# Side-chain chemistry at a minibinder interface with a DUF3316 protein

The site on this DUF3316 domain-containing protein from Vibrionaceae spreads across loop, helix and strand, with nonpolar side chains lying among charged and polar ones. A binder must cover that mixed surface while compensating for the water it strips from polar groups. Here, variants of a 90-residue helical minibinder are each compared with the template, the best design up to that point. All structures and binding effects are predictions and may be mistaken.

Target sequence: MLARCLLIASVSLSSLSSYATIDDSDLNDIKNSIEKSQDTMHYVRTVSGSIPVPMPKLNEDKPAYSYYEIVSYDIYNSQGGKRMIQAVITNHSGGGIALKPKQIKAYFSNNTYVEPTRIEQKGKFAQGETKSVTLYFGETDASIIGLLTRSY

Starting binder: ESELTALLRQAVEALERGEPPERVARLVAVAGLVVQYEGLPIVFGLTLMQLAAEARQGADPEVILRKLREALRESREIDAREEAAEEANQ

Backbone model:
């Protein structure tokens, strides 16, 4: 464990333990300390509705066909190169299914299409259910441009 | 009361008092970072960061307040579960 990071976090948390009114300069100090000591995820932007993402020319780059619809998604990154999406998705098929990595891809600024390395979701999709999933795309210097599925 | 719960409580109180949206957004943003720092569910932290952005952009105060109250309830439930776990380990 890094002693410097622990000391900074401990001092910041000790300031909060008083539970007195926290002023803006204290809040900024805590924010800066956490961001410097951790590779935290930062919100980039929200994409709502249908945003055109170019369909890949090569079949291996295309998402697998599915009945999932992307409703909206929030894009996150970190200074260390982590890339992540929190997506709201509707299942238009029968229930009892889970989103699979090959069914959803992120389009990156370097013109690549990448399936998630990990998907977090609570349970399986029921028939017609809309819910949020978290998609992890590992580490890269490229930026997420958009997210795509492929409907029948 | 955890530091996360204290930040969220102060954010709710600030909004209820009509304090500037910038201050409410700052409290919520720091709460979001605390969630990430402490290893709580990452979705919870990212949701707070998005809520802070919405508050800063002037979203409807009643919508923000409802979401903050829900987050505060969730934070108190986490506190209660952690207290129960500590008692079980004694």
């Amino acid at each position: 464990m890094l002693a410097r990071c622990l000391l900074i976090a401990s001092v910041s948390l000790s300031s909060l333990s008083s539970y007195a009114t926290i002023d803006d300069s204290d809040l900024n100090d805590i924010k800066n300390s956490i961001e410097k000591s951790q590779d935290t995820m930062h919100y980039v932007r929200t994409v709502s509705g249908s945003i055109p993402v170019p369909m890949p020319k090569l079949n291996e780059d295309k998402p697998a066909y599915s009945y999932y619809e992307i409703v909206s998604y929030d894009i996150y990154n970190s200074q260390g190169g982590k890339r992540m999406i929190q997506a709201v998705i509707t299942n238009h098929s029968g229930g009892g299914i889970a989103l699979k990595p090959k069914q959803i891809k992120a389009y990156f600024s370097n013109n690549t299409y990448v399936e998630p390395t990990r998907i977090e979701q609570k349970g399986k999709f029921a028939q017609g259910e809309t819910k949020s999933v978290t998609l992890y795309f590992g580490e890269t210097d490229a930026s997420i441009i958009g997210l795509l599925t492929r409907s029948y | 009361e955890s530091e996360l719960t204290a930040l969220l409580r102060q954010a709710v109180e600030a909004l209820e008092r009509g304090e500037p949206p910038e201050r409410v957004a700052r409290l919520v943003a720091v709460a979001g970072l605390v969630v990430q720092y402490e290893g709580l569910p990452i979705v919870f932290g990212l949701t707070l960061m998005q809520l802070a952005a919405e508050a800063r952009q002037g979203a409807d105060p009643e919508v923000i307040l409802r979401k903050l109250r829900e987050a505060l309830r969730e934070s108190r439930e986490i506190d209660a579960r952690e207290e129960a776990a500590e008692e079980a380990n004694q």

Mutations always refer to the binder, and target residues are marked as such.

## The binder's helical face

The first variant is V34E+Q36E+L46F. In the template, V34 grazes target I34, while Q36 lies against target T40 and M41 and hydrogen-bonds to the latter's backbone. L46 contacts target M41, Y76 and M84. The bottom line is poorer predicted binding. The complex cannot be modelled reliably, so its contacts are unknown, but burying two new carboxylates could be costly.

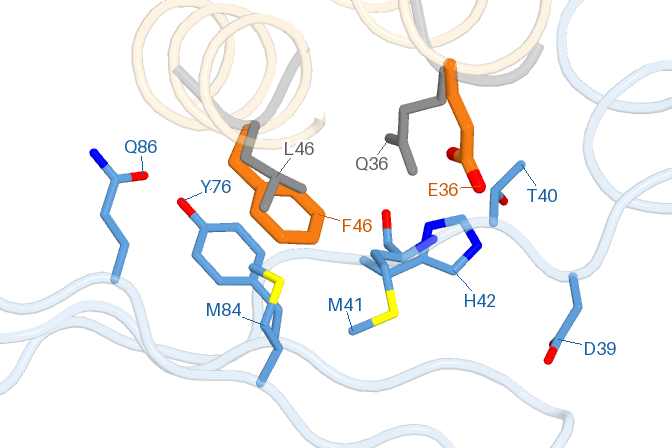
L46F and Q36E, overlaid on the template's pose near target T40, M41 and Y76, with old side chains gray, new ones orange and target residues blue. The close-ups each come from a single predicted structure, whose polar contacts are dashed; the discussion ignores those that don't recur across predictions.

Q10R+L46F+Q50R replaces the same leucine and two glutamines: Q10 rests against target I22, and Q50 against target Y43. Introducing these mutations decreases predicted affinity. No dependable arrangement of the complex emerges. L46F is shared with the previous variant, which suggests that a rigid ring fits poorly here, although neither variant isolates it.

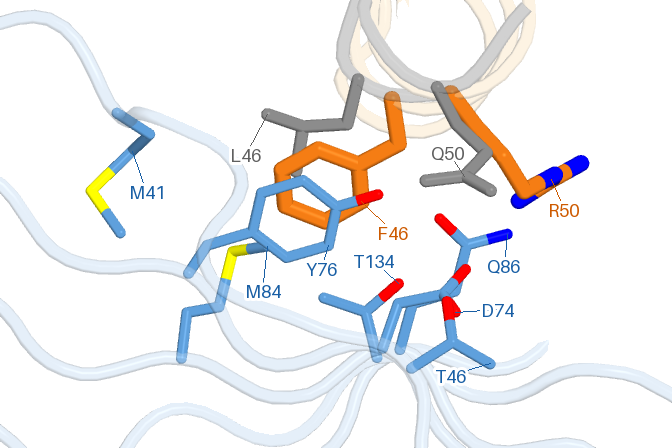
L46F and Q50R, overlaid on the template's pose near target M41, D74 and Y76.

In A6S+R26K+V34F, the original A6 has no lasting partner and V34 only brushes target I34. R26 contacts target L27 and forms a salt bridge with target D24. In the modelled complex, this variant binds less favorably than the template. Its placement is uncertain, leaving no contacts to explain the loss.

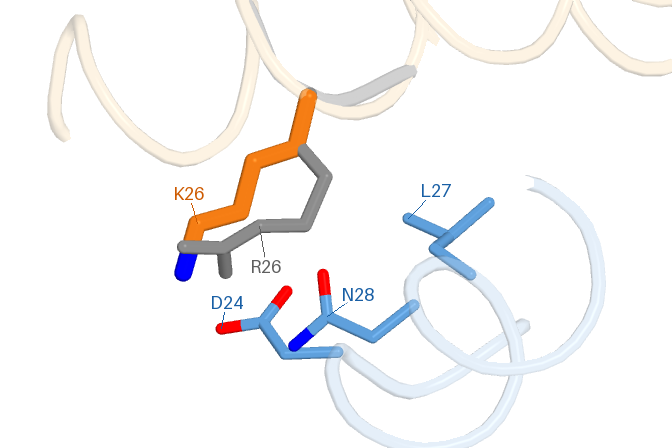
R26K, overlaid on the template's pose near target D24, L27 and N28.

Q10I+R23E+L27F alters two neighbors of target I22: Q10 leans on it, and R23 hydrogen-bonds to its backbone while pairing with target D24. Binder L27 meets target L27. Carrying these mutations, the binder is expected to bind worse. The new geometry is unresolved, but glutamate at position 23 would lose arginine's hydrogen-bond donors and could repel target D24. The starting design remains the template.

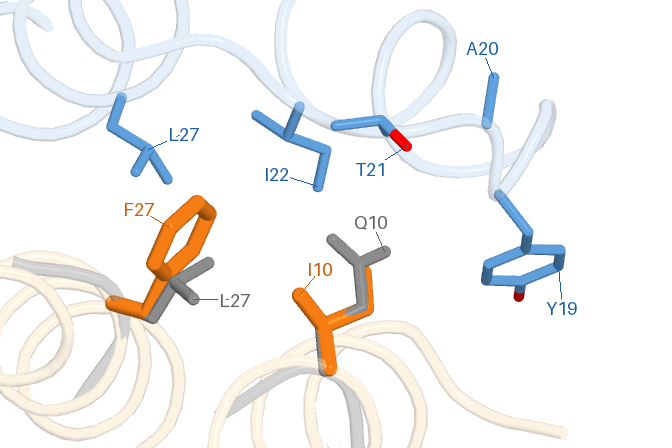
Q10I and L27F, overlaid on the template's pose near target I22 and L27.

## The target's strands and N-terminal region

E3L+T47N+A53M spans helices 1 and 3. E3 sits against target L13 and L16, T47 just reaches target Q86, and A53 has no regular partner. The predicted call is far better, and this variant becomes the template. L3 contacts target L13 and I30, N47 hydrogen-bonds to target Q86, and M53 lies on target Y43. Q10 also gains a hydrogen bond to the backbone of target A20. Removing a charge from nonpolar surroundings and adding strand contacts may both help, but their shares cannot be separated.

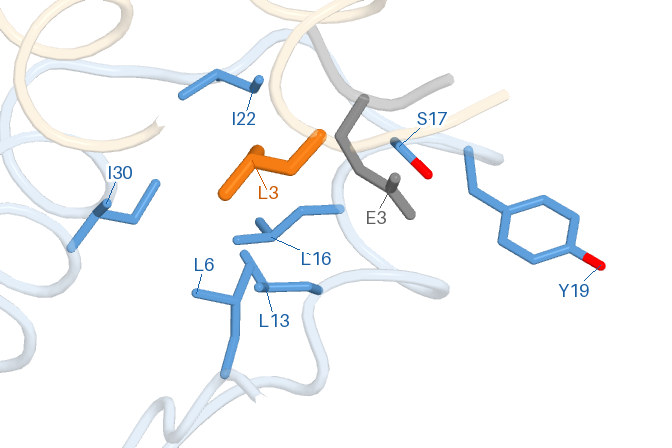
E3L with target L13, L16, Y19 and I30.

Q10R+N47S+M49Q changes Q10, which hydrogen-bonds to the backbone of target A20 and I22, along with N47 at target Q86 and M49 at target M41. The net result is much poorer predicted binding. R10 and S47 keep only glancing contacts, whereas Q49 bonds to the backbone of target M41 and Y43. These new bonds apparently fail to offset those lost.

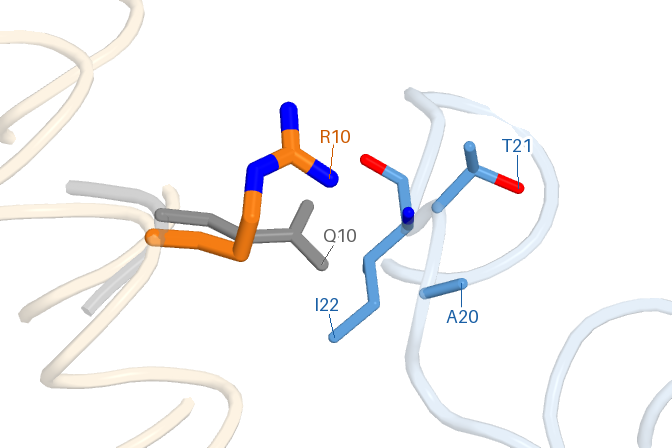
Q10R with target A20, T21 and I22.

In L33M+Q36N+Q50Y, the outgoing L33 covers target K31, I34 and T40, Q36 bonds to the backbone of target M41, and Q50 loosely borders the target's strands. Introducing the set sharply decreases predicted affinity. No reliable structure results, though asparagine, one carbon shorter than glutamine, may fall short of the backbone partner.

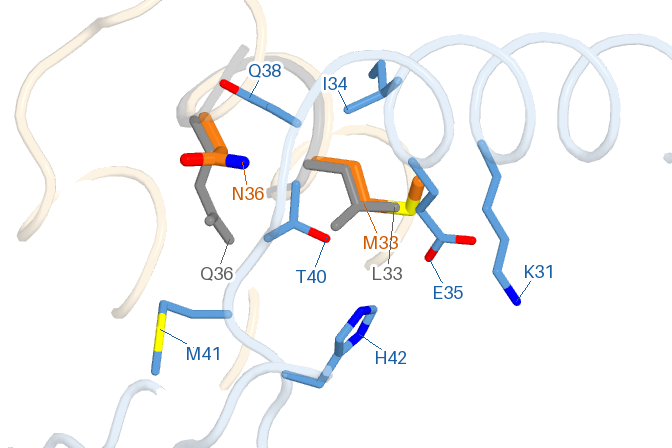
L33M and Q36N, overlaid on the template's pose near target K31, I34, T40 and M41.

Q36Y+I42M+M49V replaces Q36 and M49, both touching target M41, and I42, which rests on target M84. In the computed complex, the variant binds far less favorably than the template. Its contacts cannot be assigned. Plausibly, bulky tyrosine cannot reproduce the hydrogen-bond geometry of Q36, and valine lacks the reach of M49.

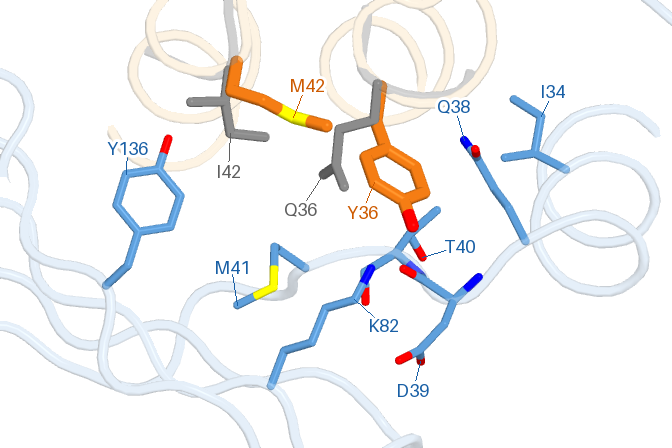
Q36Y and I42M, overlaid on the template's pose near target T40, M41 and Y136.

## The target's charged side chains

R26Q+A29E+E38Q lies wholly on helix 2. R26 pairs with target D24, A29 has no stable contact, and E38 skims target R4. With these mutations, the binder is predicted to bind far worse. E29 gains a salt bridge to target K31, but Q26 scarcely engages target D24 or L27, and Q38 has no steady partner. Binder Q36 and Y37 also lose contacts with target Q38. One new ion pair seems insufficient to cover these losses.

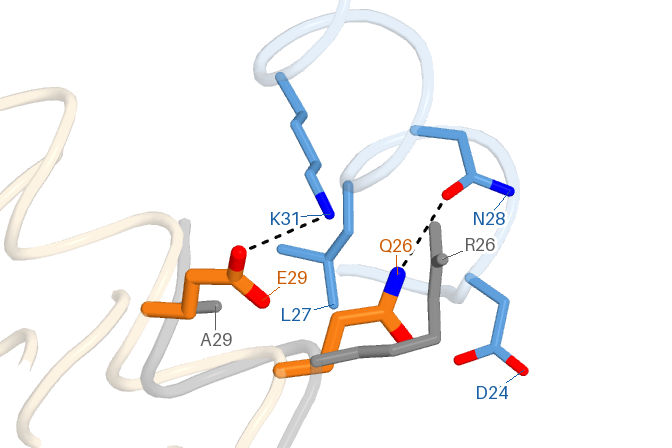
R26Q and A29E with target D24, L27 and K31.

Q10V+E38W+E82D changes the loop-binding Q10 and two residues near target R4: E38 grazes it, and E82 on helix 4 forms a salt bridge with it. The computed call is far worse. The binder's position is uncertain, but valine cannot form side-chain hydrogen bonds, and the shorter aspartate might strain the salt bridge.

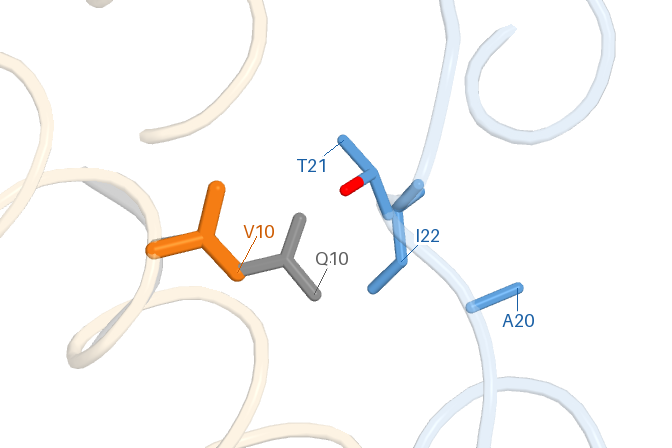
Q10V, overlaid on the template's pose near target A20, T21 and I22.

R26L+A29E+Q50R replaces R26 at target D24, the unengaged A29, and Q50, which lightly contacts target Y43, T46, D74 and Y76. The bottom line is improved predicted binding, and all three mutations enter the template. L26 fits against target D24 and L27. E29 pairs with target K31 despite the nearby negative charge of target E35, and R50 lies along target Y43 while pairing with target D74. Nonpolar contact and new salt bridges probably outweigh the bridge given up. A29E and Q50R each occur in an earlier, weaker-ranked variant, so neither guarantees a gain.

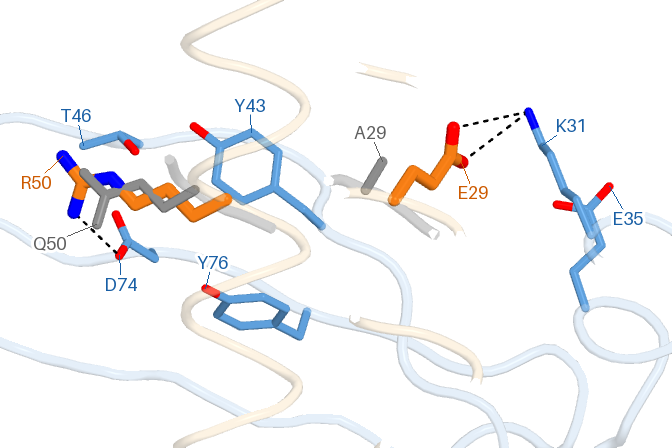
Q50R and A29E with target K31, E35, Y43 and D74.

## The loop around target I22 and neighboring surfaces

In R9L+Q10K+V30Y, the original R9 brushes target S18 and Y19, Q10 bonds to the loop backbone, and V30 nestles against target L27 and I30. Introducing these mutations lowers predicted affinity. L9 has no lasting contact, and K10 keeps the bond to target A20 but loses that to target I22. Y30 meets target L27 and K31, while L26 loses its packing, suggesting that the large ring displaces its neighbors.

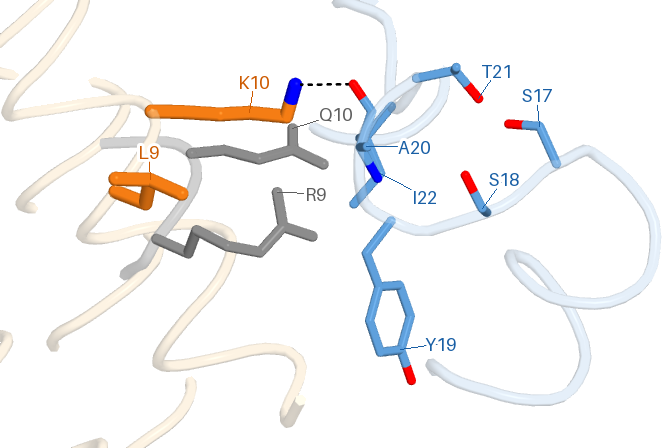
Q10K and R9L with target S18, Y19, A20 and I22.

E1R+V28I+I42V involves the terminal E1, which touches target S18, V28, which has no consistent partner, and I42 at target M84. In the modelled complex, this variant binds more favorably and becomes the template. R1 only grazes target L16 and Y19, V42 likewise skims target M84 and Y136, and I28 remains unengaged. These contacts do not explain the gain. It may be indirect, since L33 and Q36 gain contact with target T40, and M49 with target H42.

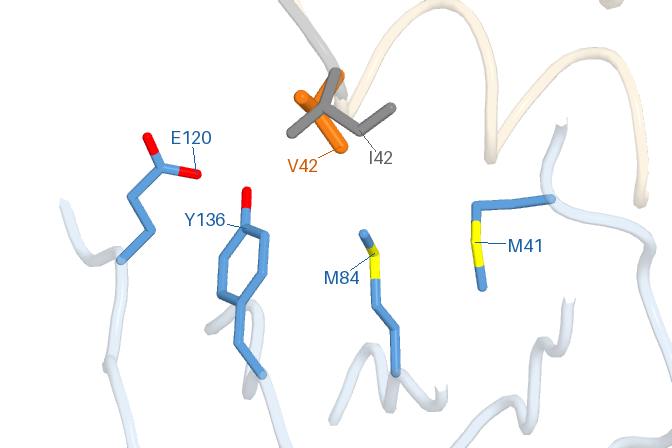
I42V with target M41, M84 and Y136.

R23M+L27I+M49N replaces R23, which bonds to target I22 and D24, binder L27 at target L27, and M49 at target H42. Carrying the set, the binder is expected to bind far worse. M23 still touches target D24 but makes neither polar interaction, and I27 and N49 keep only marginal contacts. Q10 also loses its bond to target A20, so a loosened hold on the loop is a likely contributor.

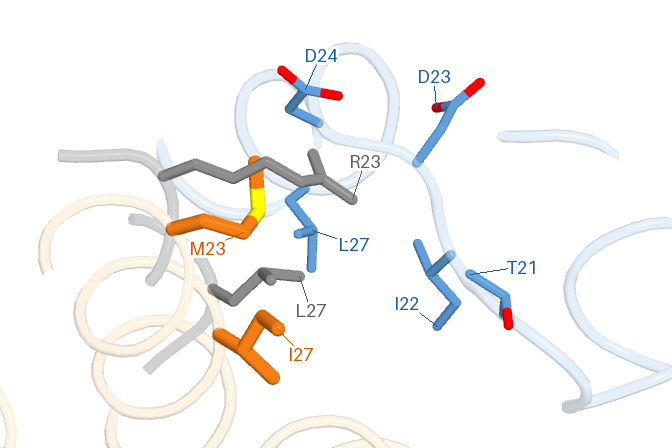
R23M and L27I with target I22, D24 and L27.

L7I+L26R+Q36E alters L7 at target I22, L26 at target D24 and L27, and Q36 at target T40 and M41. The predicted call is far worse. R26 regains its salt bridge with target D24, but I7 hardly reaches target I22 and E36 disengages. Glutamate lacks glutamine's amide donor, which may explain the lost bond to the backbone of target M41 and agrees with the earlier Q36E variant.

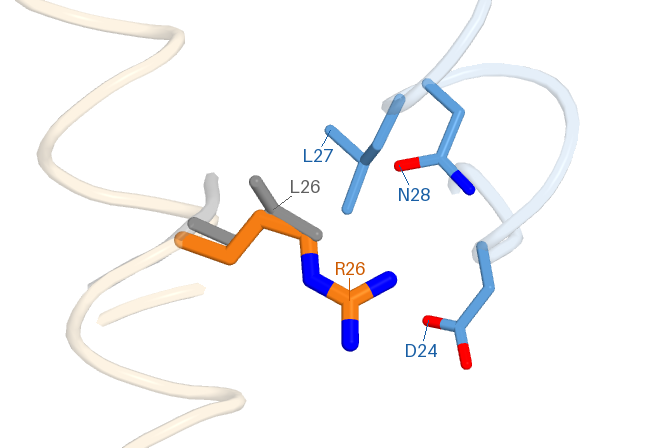
L26R with target D24, L27 and N28.

R1E+Q10R+M49Q changes R1, loosely near target L16 and Y19, Q10, bonded to target A20 and I22, and M49 on target H42. The overall result is poorer predicted binding. E1 settles against target L16, but R10 and Q49 make only faint contacts, and L7 leaves target I22. As before, arginine fails to reproduce the backbone bonds of Q10, possibly because it is too long.

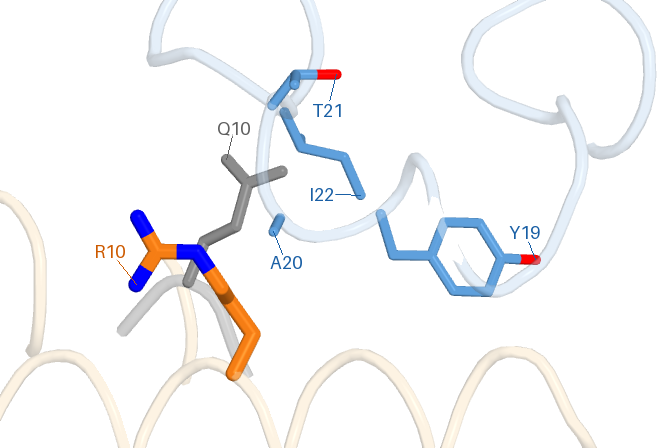
Q10R with target Y19, A20, T21 and I22.

In E29D+V30M+Y37V, the outgoing residues follow the target helix: E29 pairs with target K31, V30 contacts target L27 and I30, and Y37 covers target I34. Introducing these mutations greatly decreases predicted affinity. D29 retains the salt bridge, but M30 shifts to target I30 and K31, and V37 to target Q38. L7 and Q10 also lose loop contacts, suggesting that altered side-chain sizes on helix 2 disturb the seating of helix 1.

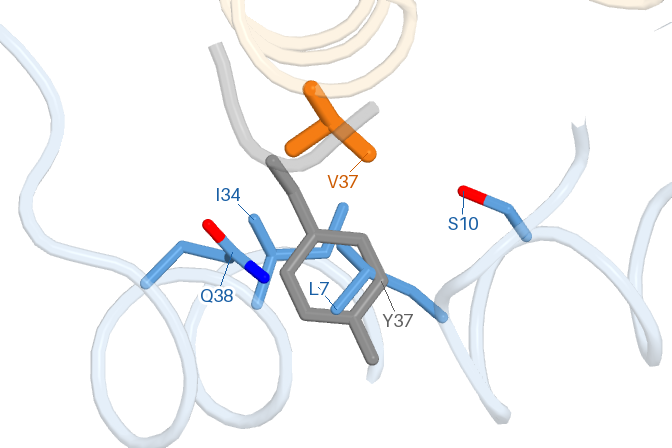
Y37V with target I34 and Q38.

## The whole interface

The best design combines E3L+T47N+A53M, R26L+A29E+Q50R and E1R+V28I+I42V. It is predicted to bind far better than the start, and its interface is modelled with confidence.

Final binder: RSLLTALLRQAVEALERGEPPERVALLIEVAGLVVQYEGLPVVFGLNLMRLAMEARQGADPEVILRKLREALRESREIDAREEAAEEANQ

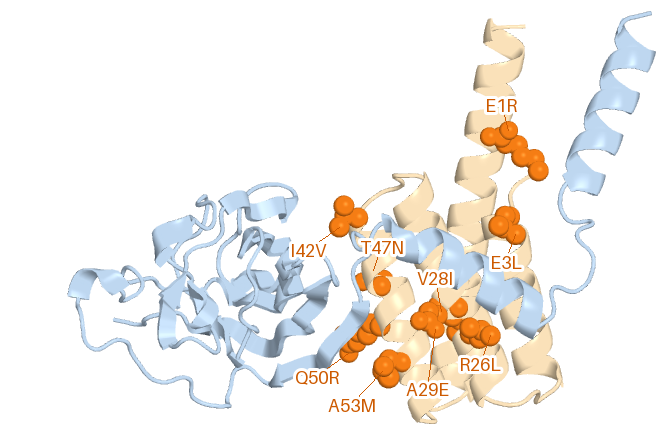
The final complex, with the target pale blue, the binder pale orange and side chains that differ from the start as orange spheres.

The predictions favor a binder that hydrogen-bonds to the backbone of the target's loops. Glutamine at position 10 serves target A20 and I22, glutamine at 36 serves target M41, and arginine at 23 bonds to target I22 while pairing with target D24. Between these anchors, L26, L27, V30, L33 and Y37 form a largely nonpolar stripe along the target helix, flanked by an acid at 29 facing target K31. On helix 1, nonpolar L3, A6 and L7 cover target Y19 and I22.

Across the strands, the favored set is leucine at 46 against target Y76, asparagine at 47 for target Q86, arginine at 50 for target D74, and methionines at 49 and 53 against target H42 and Y43.

The predictions disfavor variants that replace the glutamines at 10 or 36, remove the positive charge at 23, enlarge V30 or L46, shrink Y37, or exchange M49 for a shorter or polar residue. Because every variant changes three positions together, these single-position preferences remain inferences.